The surface of the target covered by the binder is a strongly acidic patch, formed mostly by helices with one short loop at its edge. The target is a cytosolic protein from Pedobacter, and the sequence used may be only one domain of it. The binder is a 71-residue helical minibinder whose third helix lies over most of the patch. Every structure and every outcome given here was computed, not measured, so whether any of these designs truly binds is unknown.

Target sequence: MGEYQADQFMASKGYTKLNHNGELIDPLTKAKGKGIDGIWHDPGPPPKYIISETKYGSSKLGKEQLTGDWINKNLDSAISDEKHLDAIQKALDKGTLEKQLLRVDDKGKVITEIITKK
Starting binder sequence: DEEEELENRIELSRNPANLALIIRLENIIARESDPRARRAARRRFYYWLRQGRLDAADEFLDELEREIEAA

Co-folded model of the target and the binder:
Amino acid sequence: MGEYQADQFMASKGYTKLNHNGELIDPLTKAKGKGIDGIWHDPGPPPKYIISETKYGSSKLGKEQLTGDWINKNLDSAISDEKHLDAIQKALDKGTLEKQLLRVDDKGKVITEIITKK
Amino acid sequence: DEEEELENRIELSRNPANLALIIRLENIIARESDPRARRAARRRFYYWLRQGRLDAADEFLDELEREIEAA
């Protein structure tokens, strides 16, 4: 439920999903395992990459979610395109990778928060 | 971009502590036949070196070695 709304929200901003072979979450798809919820490309200008994690209601980010260490550990399993992987890793290394918490309420409204933790 | 990455890795290798870990990485992944897996291991490893986190790089190499041994 929440991840479907978050995917639609991000797509509506013109971002292209890069994880799960670019497939937006199907409304019938159930819970996902561990790993990165969303990896997006904003074509810009300027172009950028966004890592997102979706939380429904009052759920909290895990202590390590969206840290650089966590992204480094999970990135290679999330995307198969080597050029995107290299570009995202470069942004992570430089500290220019944008990280967003997507909070979805019970009405499906998405509120974004930029996460600045390292 | 690839040239910039290579230049950065060369610069990192000028530090003897980094070089020791880089040599260890390359010895470990030489046993991995999949070039994509070797590239992924390098990406994850160099993140730690750029952070100056040699302990984390060392722990990553221990884990990587165990994974390759188990395969």

In the starting model, the binder met the target's acids with a row of arginines on helix 3. R36 bridged to target E82 and its side chain hydrogen-bonded to the backbone of I79 and S80. R39 also paired with E82, R43 with D76, E82 and D86, and R50 with D93. R53, in the loop after the helix, paired with D69. Among them sat Y47, which packed on G68, D69, N72 and L92 and hydrogen-bonded to G68 and D69, and W48, which packed on D69. The backbone of R44 hydrogen-bonded to N72, and A40 lay against D76. From helix 1, E4 reached the basic K90. This design was the first template; each mutant below carried two changes and was compared with the template of the moment.

For the E4H, R50E mutant, binding to the target probably deteriorated. In the template, E4 on helix 1 formed a salt bridge with target K90, and R50 on helix 3 formed one with D93. The mutant gave no reliable placement for either new side chain. R50E put a negative charge where the target is already negative, which may have contributed, but the two changes were not separated. The template stayed as it was.

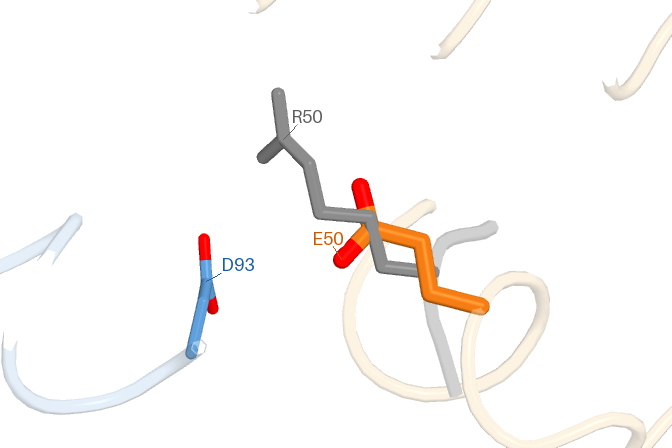
Close-up of R50E near target D93, with the old side chain in gray, the new one in orange and the target's residues in blue. Only one of the repeated predictions is pictured each time, with dashes for its possible hydrogen bonds; some don't hold up in repeat predictions, and the text doesn't count them.

My read on E32S, R36E was a probable loss in affinity. E32, in a loop, had no steady contact with the target. R36, on helix 3, had a salt bridge with E82 and side-chain hydrogen bonds to the backbone of I79 and S80. The model could not place the mutant's contacts dependably. The likelier cause is R36E, since glutamate would be expected to repel E82 where arginine attracted it. The template was kept.

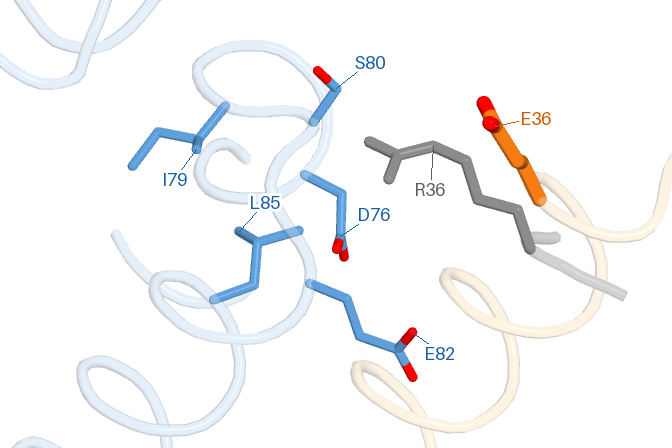
Close-up of R36E, with target residues D76, I79, S80, E82 and L85.

The log entry for R39N, L54Y read: binder likely tighter than the template. R39, on helix 3, had packed on E82 and formed a salt bridge with it, whereas N39 made only marginal contact there. Position 54, on helix 4, had no steady target contact before or after, and R36 lost its hydrogen bond to the backbone of I79. The contacts therefore do not explain the gain, and neither change can be credited alone. Both N39 and Y54 were carried into the new template.

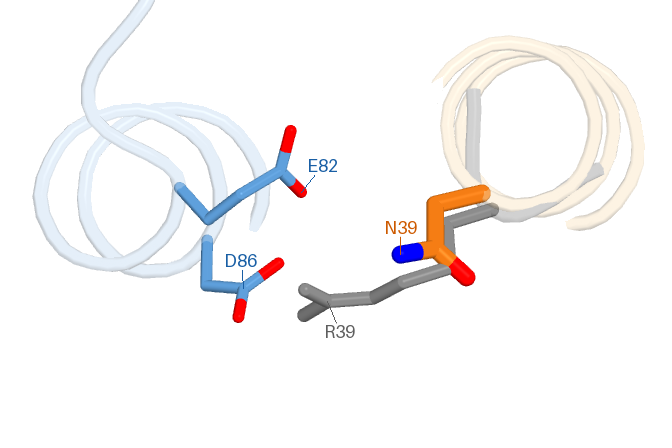
Close-up of R39N, with target residues E82 and D86.

The interface with the target after A40M, R50L was plausibly much less stable. A40 is a small helix 3 residue that had rested against D76, and R50 had held its salt bridge with D93. Neither replacement settled into a trustworthy position. Leucine carries no charge with which to answer D93, a plausible part of the loss, although the bulkier methionine could also have mattered. The template remained in place.

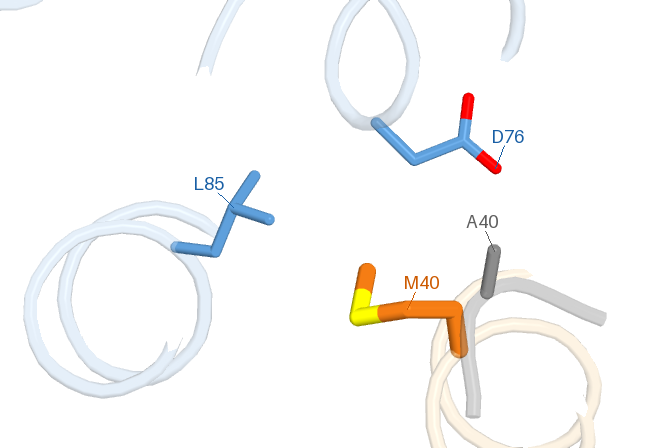
Close-up of A40M, with target residues D76 and L85.

In mutant A40K, R44Q, the target binding was predicted to be diminished. Here the contacts looked almost untouched: K40 still packed on D76, and position 44, also on helix 3, kept both its backbone hydrogen bond to N72 and its packing there. A lysine beside an aspartate might even be expected to help. The contacts do not account for the loss, and the pair leaves open which change caused it. The template did not change.

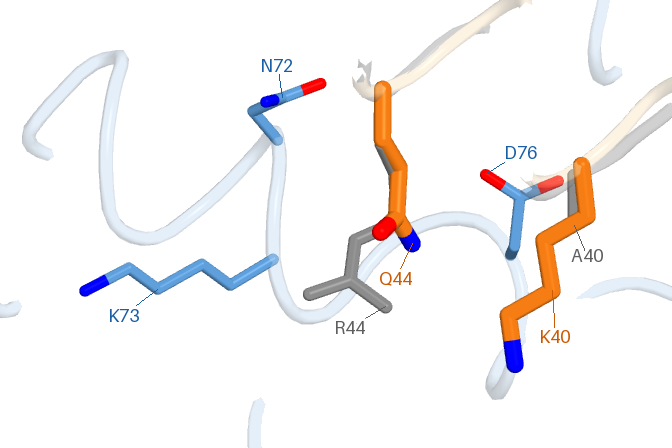
Close-up of R44Q and A40K, with target residues N72, K73 and D76.

For the E4I, R44T mutant, binding to the target probably deteriorated badly. E4 had been the helix 1 partner of basic K90, while R44 had packed on N72 and hydrogen-bonded to it through its backbone. No dependable pose emerged for the new residues. Isoleucine has no charge to offer K90, which may be part of the reason, but the effect of R44T cannot be told apart from it. The changes were dropped.

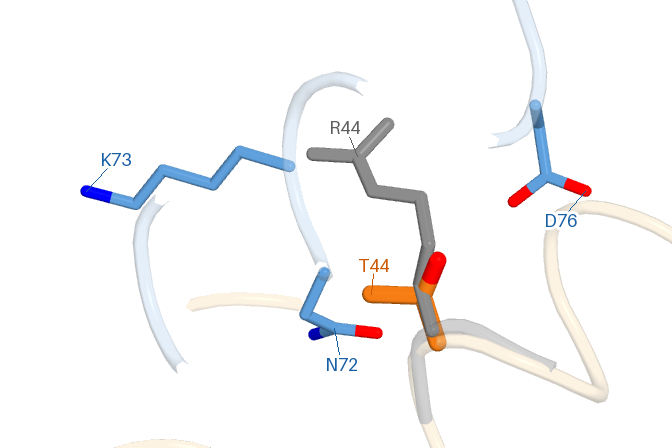
Close-up of R44T laid onto the earlier design's pose, with target residues N72, K73 and D76.

My read on N39Q, R43H was a probable large loss in affinity. N39 had made only slight contact with E82. R43, in the middle of helix 3, had salt bridges with D76, E82 and D86 and packed on L85 and Q89. The model lost confidence in where both new side chains lay. Histidine is smaller than arginine and usually only weakly charged, so it probably answered the three acids less well. The template carried on unaltered.

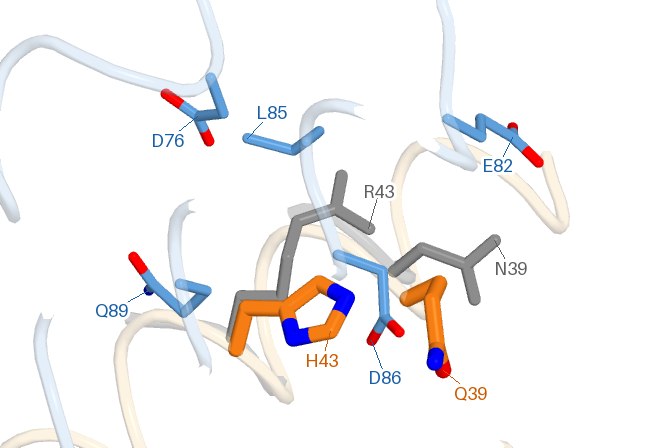
Close-up of R43H and N39Q, with target residues D76, E82, L85, D86 and Q89.

The log entry for R43V, R50E read: binder likely far looser than the template. R43 had served D76, E82 and D86, and R50 had served D93, so both changes fell on charged contacts of helix 3. Neither contact could be placed with confidence afterward. The likely reason is electrostatic: valine is neutral and glutamate has the same charge as D93. How the damage divided between them is unknown. Neither change was kept.

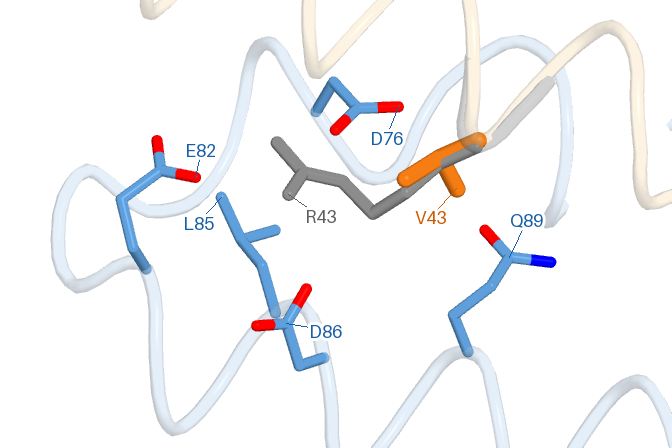
Close-up of R43V laid onto the earlier design's pose, with target residues D76, E82, L85, D86 and Q89.

The interface with the target after N39K, R53N was plausibly less stable. N39 had lightly touched E82, and R53, in the loop after helix 3, had formed a salt bridge with D69. No firm position was predicted for K39 or N53. Lysine could in principle pair with E82, so the more probable weakness is R53N, which removed the positive charge facing D69, but this was not tested separately. The template was retained.

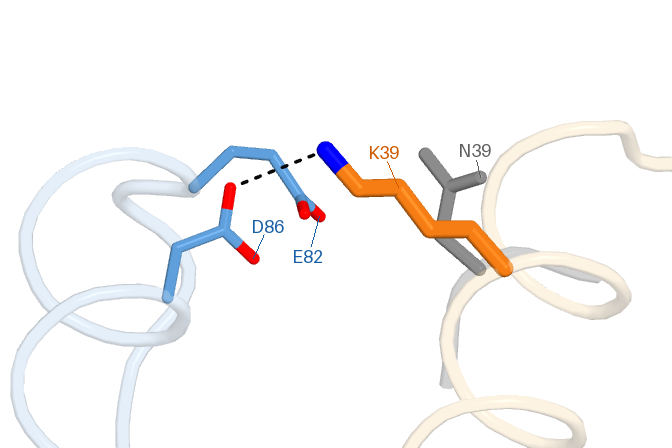
Close-up of N39K, with target residues E82 and D86.

In mutant D1S, R44Q, the target binding was predicted to be strongly enhanced. Position 1, in the loop at the start of the binder, grazed K90 both before and after. Q44 kept the backbone hydrogen bond and the packing on N72 that R44 had made, and added a hydrogen bond to D76. W48 also came to pack on K73. The new polar contact with D76 may have helped, though D1S came with it and cannot be ruled out. S1 and Q44 joined N39 and Y54 in the new template.

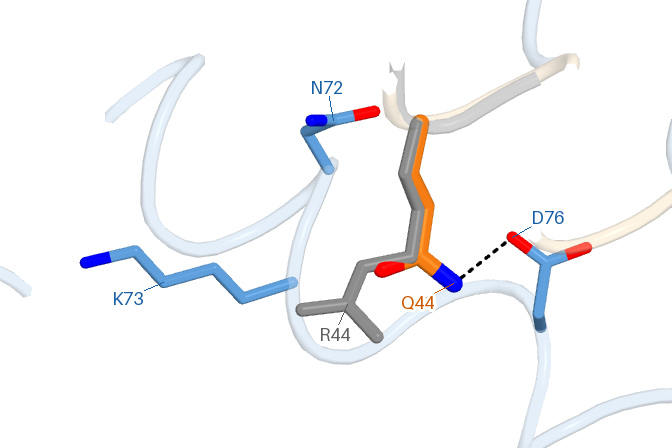
Close-up of R44Q, with target residues N72, K73 and D76.

For the N8K, A56L mutant, binding to the target probably deteriorated badly. N8, on helix 1, and A56, on helix 4, had no steady contact with the target, and neither replacement was placed reliably. The contacts give no explanation. One possibility is that the larger leucine disturbed the binder itself, but nothing in the model shows this. The template was left alone.

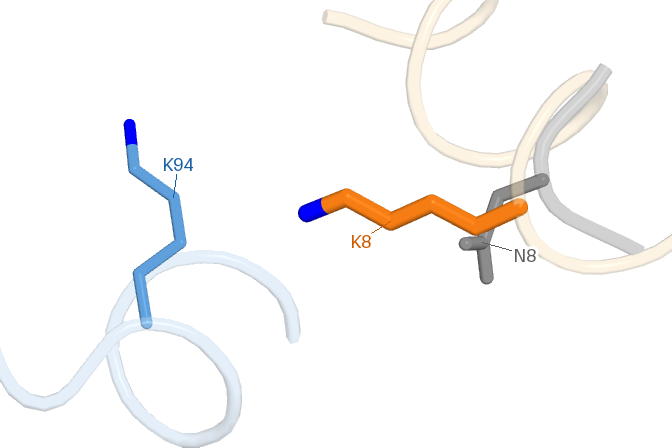
Close-up of N8K laid onto the earlier design's pose, with target residue K94.

My read on A40K, Q51V was a probable large loss in affinity. A40 had packed on D76, and Q51, near the end of helix 3, had only brushed D69. Neither K40 nor V51 gave a steady picture. Valine lacks the polar group with which glutamine could meet an aspartate, yet so slight a contact hardly explains so large a loss. The cause stayed open, and so did the share of A40K. Both changes were discarded.

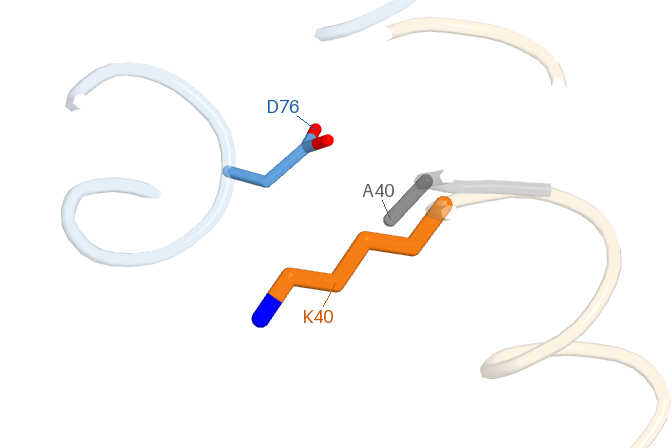
Close-up of A40K, with target residue D76.

The log entry for E32T, Q51V read: binder likely far looser than the template. Position 32, in its loop, had no steady target contact with either residue, and V51 lost the light touch on D69. The larger shift was at a neighbor: Y47 lost its hydrogen bonds to G68 and D69. W48 now packed on N72, and E5 of the binder came near D93, a like charge. The loss of the tyrosine's hydrogen bonds is the most plausible reason for the drop. The template held.

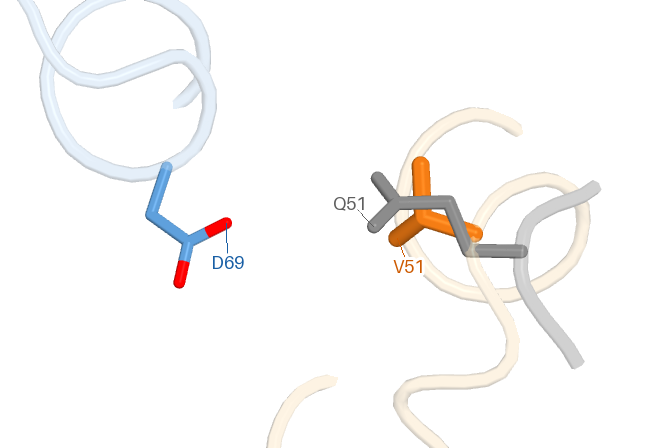
Close-up of Q51V, with target residue D69.

The interface with the target after R43H, Y47H was plausibly much less stable. R43 had bridged to D76, E82 and D86. Y47 had packed on G68, D69, N72 and L92, with hydrogen bonds to the backbone of G68 and D69 and to the D69 side chain. Neither histidine was modeled in a convincing position. Histidine is aromatic too, but smaller than tyrosine, and probably could not cover the same surface. With two central residues altered, the blame cannot be divided. The template was not replaced.

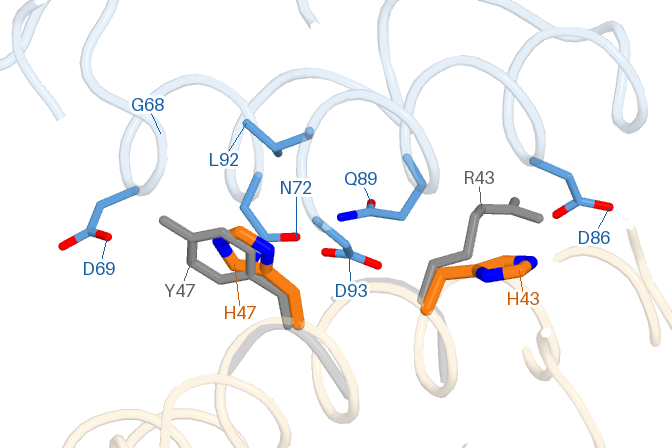
Close-up of Y47H and R43H laid onto the earlier design's pose, with target residues G68, D69, N72, D86, Q89, L92 and D93.

In mutant R36M, R43H, the target binding was predicted to be strongly diminished. In the template, R36 packed on E82, bridged to it and hydrogen-bonded to the backbone of S80, while R43 held its three acids. The model offered no secure contacts for M36 or H43. Methionine is uncharged, so E82 probably lost much of its positive company on helix 3. The template was unaffected.

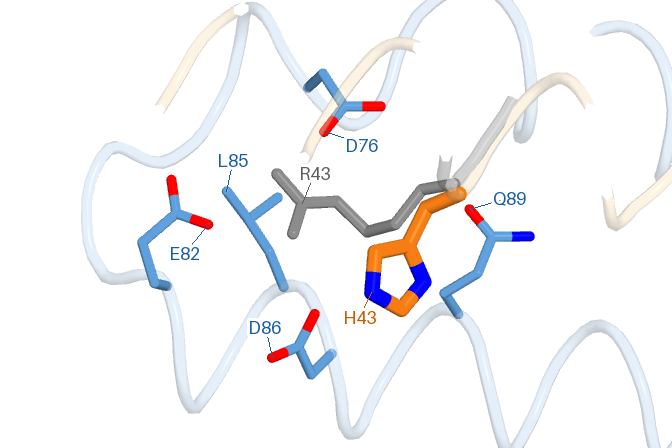
Close-up of R43H laid onto the earlier design's pose, with target residues D76, E82, L85, D86 and Q89.

For the R36N, R50I mutant, binding to the target probably deteriorated badly. R36 had answered E82 and S80 toward one end of helix 3, and R50 had answered D93 toward the other. Neither new residue found a well-defined place. Both replacements are neutral, and the loss of two positive charges facing acids is a likely reason. The changes were not carried forward.

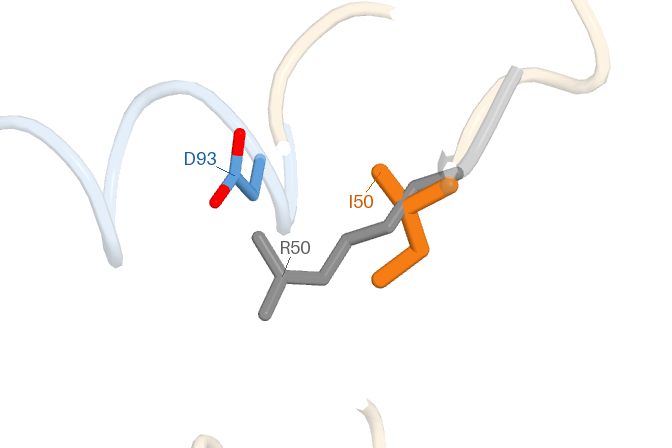
Close-up of R50I laid onto the earlier design's pose, with target residue D93.

My read on Y47E, R53Q was a probable large loss in affinity. Y47 had combined packing with hydrogen bonds around G68 and D69, and R53 had paired with D69 from the loop. The predicted position of both new residues was uncertain. Glutamate beside D69 probably brought repulsion in place of the tyrosine's contacts, while R53Q removed a positive charge from the same aspartate. The template stood.

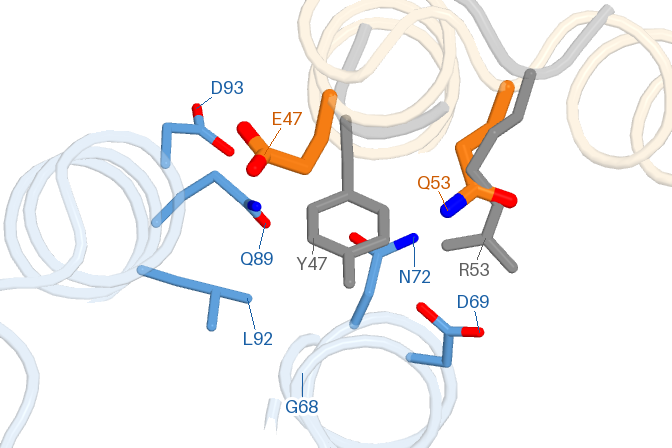
Close-up of Y47E and R53Q laid onto the earlier design's pose, with target residues G68, D69, N72, Q89, L92 and D93.

The log entry for Y47T, R53N read: binder likely far looser than the template. The same two contacts were altered, the tyrosine over G68, D69, N72 and L92 and the loop arginine at D69. Again no pose could be trusted. Threonine has a hydroxyl group but no aromatic ring, so it probably could not replace the tyrosine's packing. R53N may have added to the loss. The template was kept.

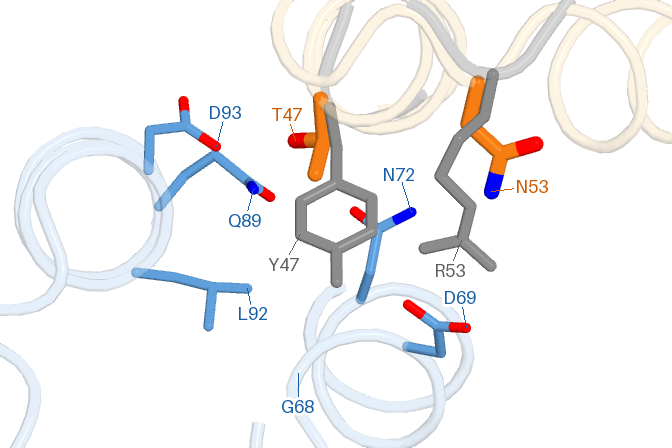
Close-up of Y47T and R53N laid onto the earlier design's pose, with target residues G68, D69, N72, Q89, L92 and D93.

The interface with the target after R43N, R50N was plausibly much less stable. R43 had faced D76, E82 and D86, and R50 had faced D93. The asparagines could not be positioned with any certainty. Asparagine is polar but neutral and shorter than arginine, so it was probably a poor substitute at both places. The template was again retained.

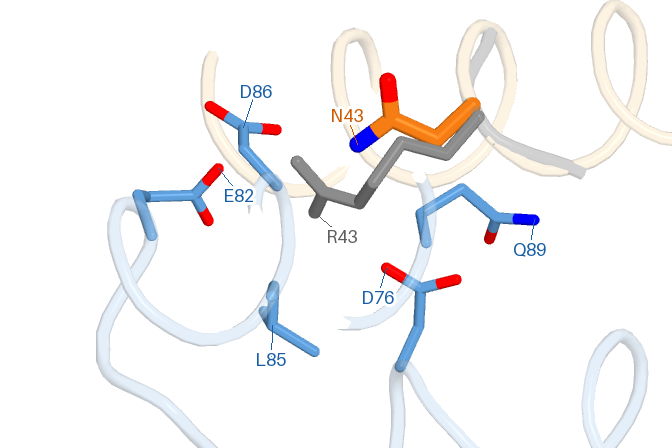
Close-up of R43N laid onto the earlier design's pose, with target residues D76, E82, L85, D86 and Q89.

The best design overall was therefore the one carrying D1S, R39N, R44Q and L54Y, and its predicted binding was far stronger than that of the starting design.

Final binder sequence: SEEEELENRIELSRNPANLALIIRLENIIARESDPRARNAARRQFYYWLRQGRYDAADEFLDELEREIEAA

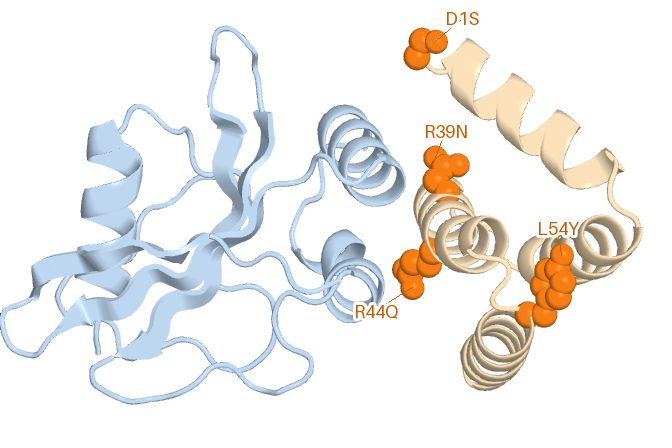
The whole final complex, with the target in pale blue, the binder in pale orange and the side chains that differ from the start shown as orange spheres.

What this target wants, as far as the predictions go, is a positively charged helix with a tyrosine near its center. They favored keeping arginine at positions 36, 43 and 50, opposite E82, the D76, E82 and D86 group, and D93. Every neutral, acidic or histidine replacement tried at these positions came with a predicted loss. R53, opposite D69, followed the same pattern, but it was always changed together with another residue, so its own weight is less certain. Y47 appeared to need both an aromatic ring and hydrogen-bonding ability; histidine, glutamate and threonine all coincided with large losses. On helix 1, an acid at position 4 suited the basic K90, and neither histidine nor isoleucine did well there, again alongside other changes.

More arginine was not always better. Asparagine at position 39, which hydrogen-bonds to E82 in the final model, and glutamine at position 44, which reaches D76, both belonged to improved designs. Each arrived with a second change, L54Y or D1S, so the credit is shared. R44Q was also part of a weaker mutant when paired with A40K, which casts some suspicion on the lysine. The predictions favored leaving the small A40 against D76, and Q51 as glutamine, although neither was tested alone. Above all, they advised against placing acids opposite the target's acids, and against assuming that residues without target contacts, such as N8 and A56, can be changed freely.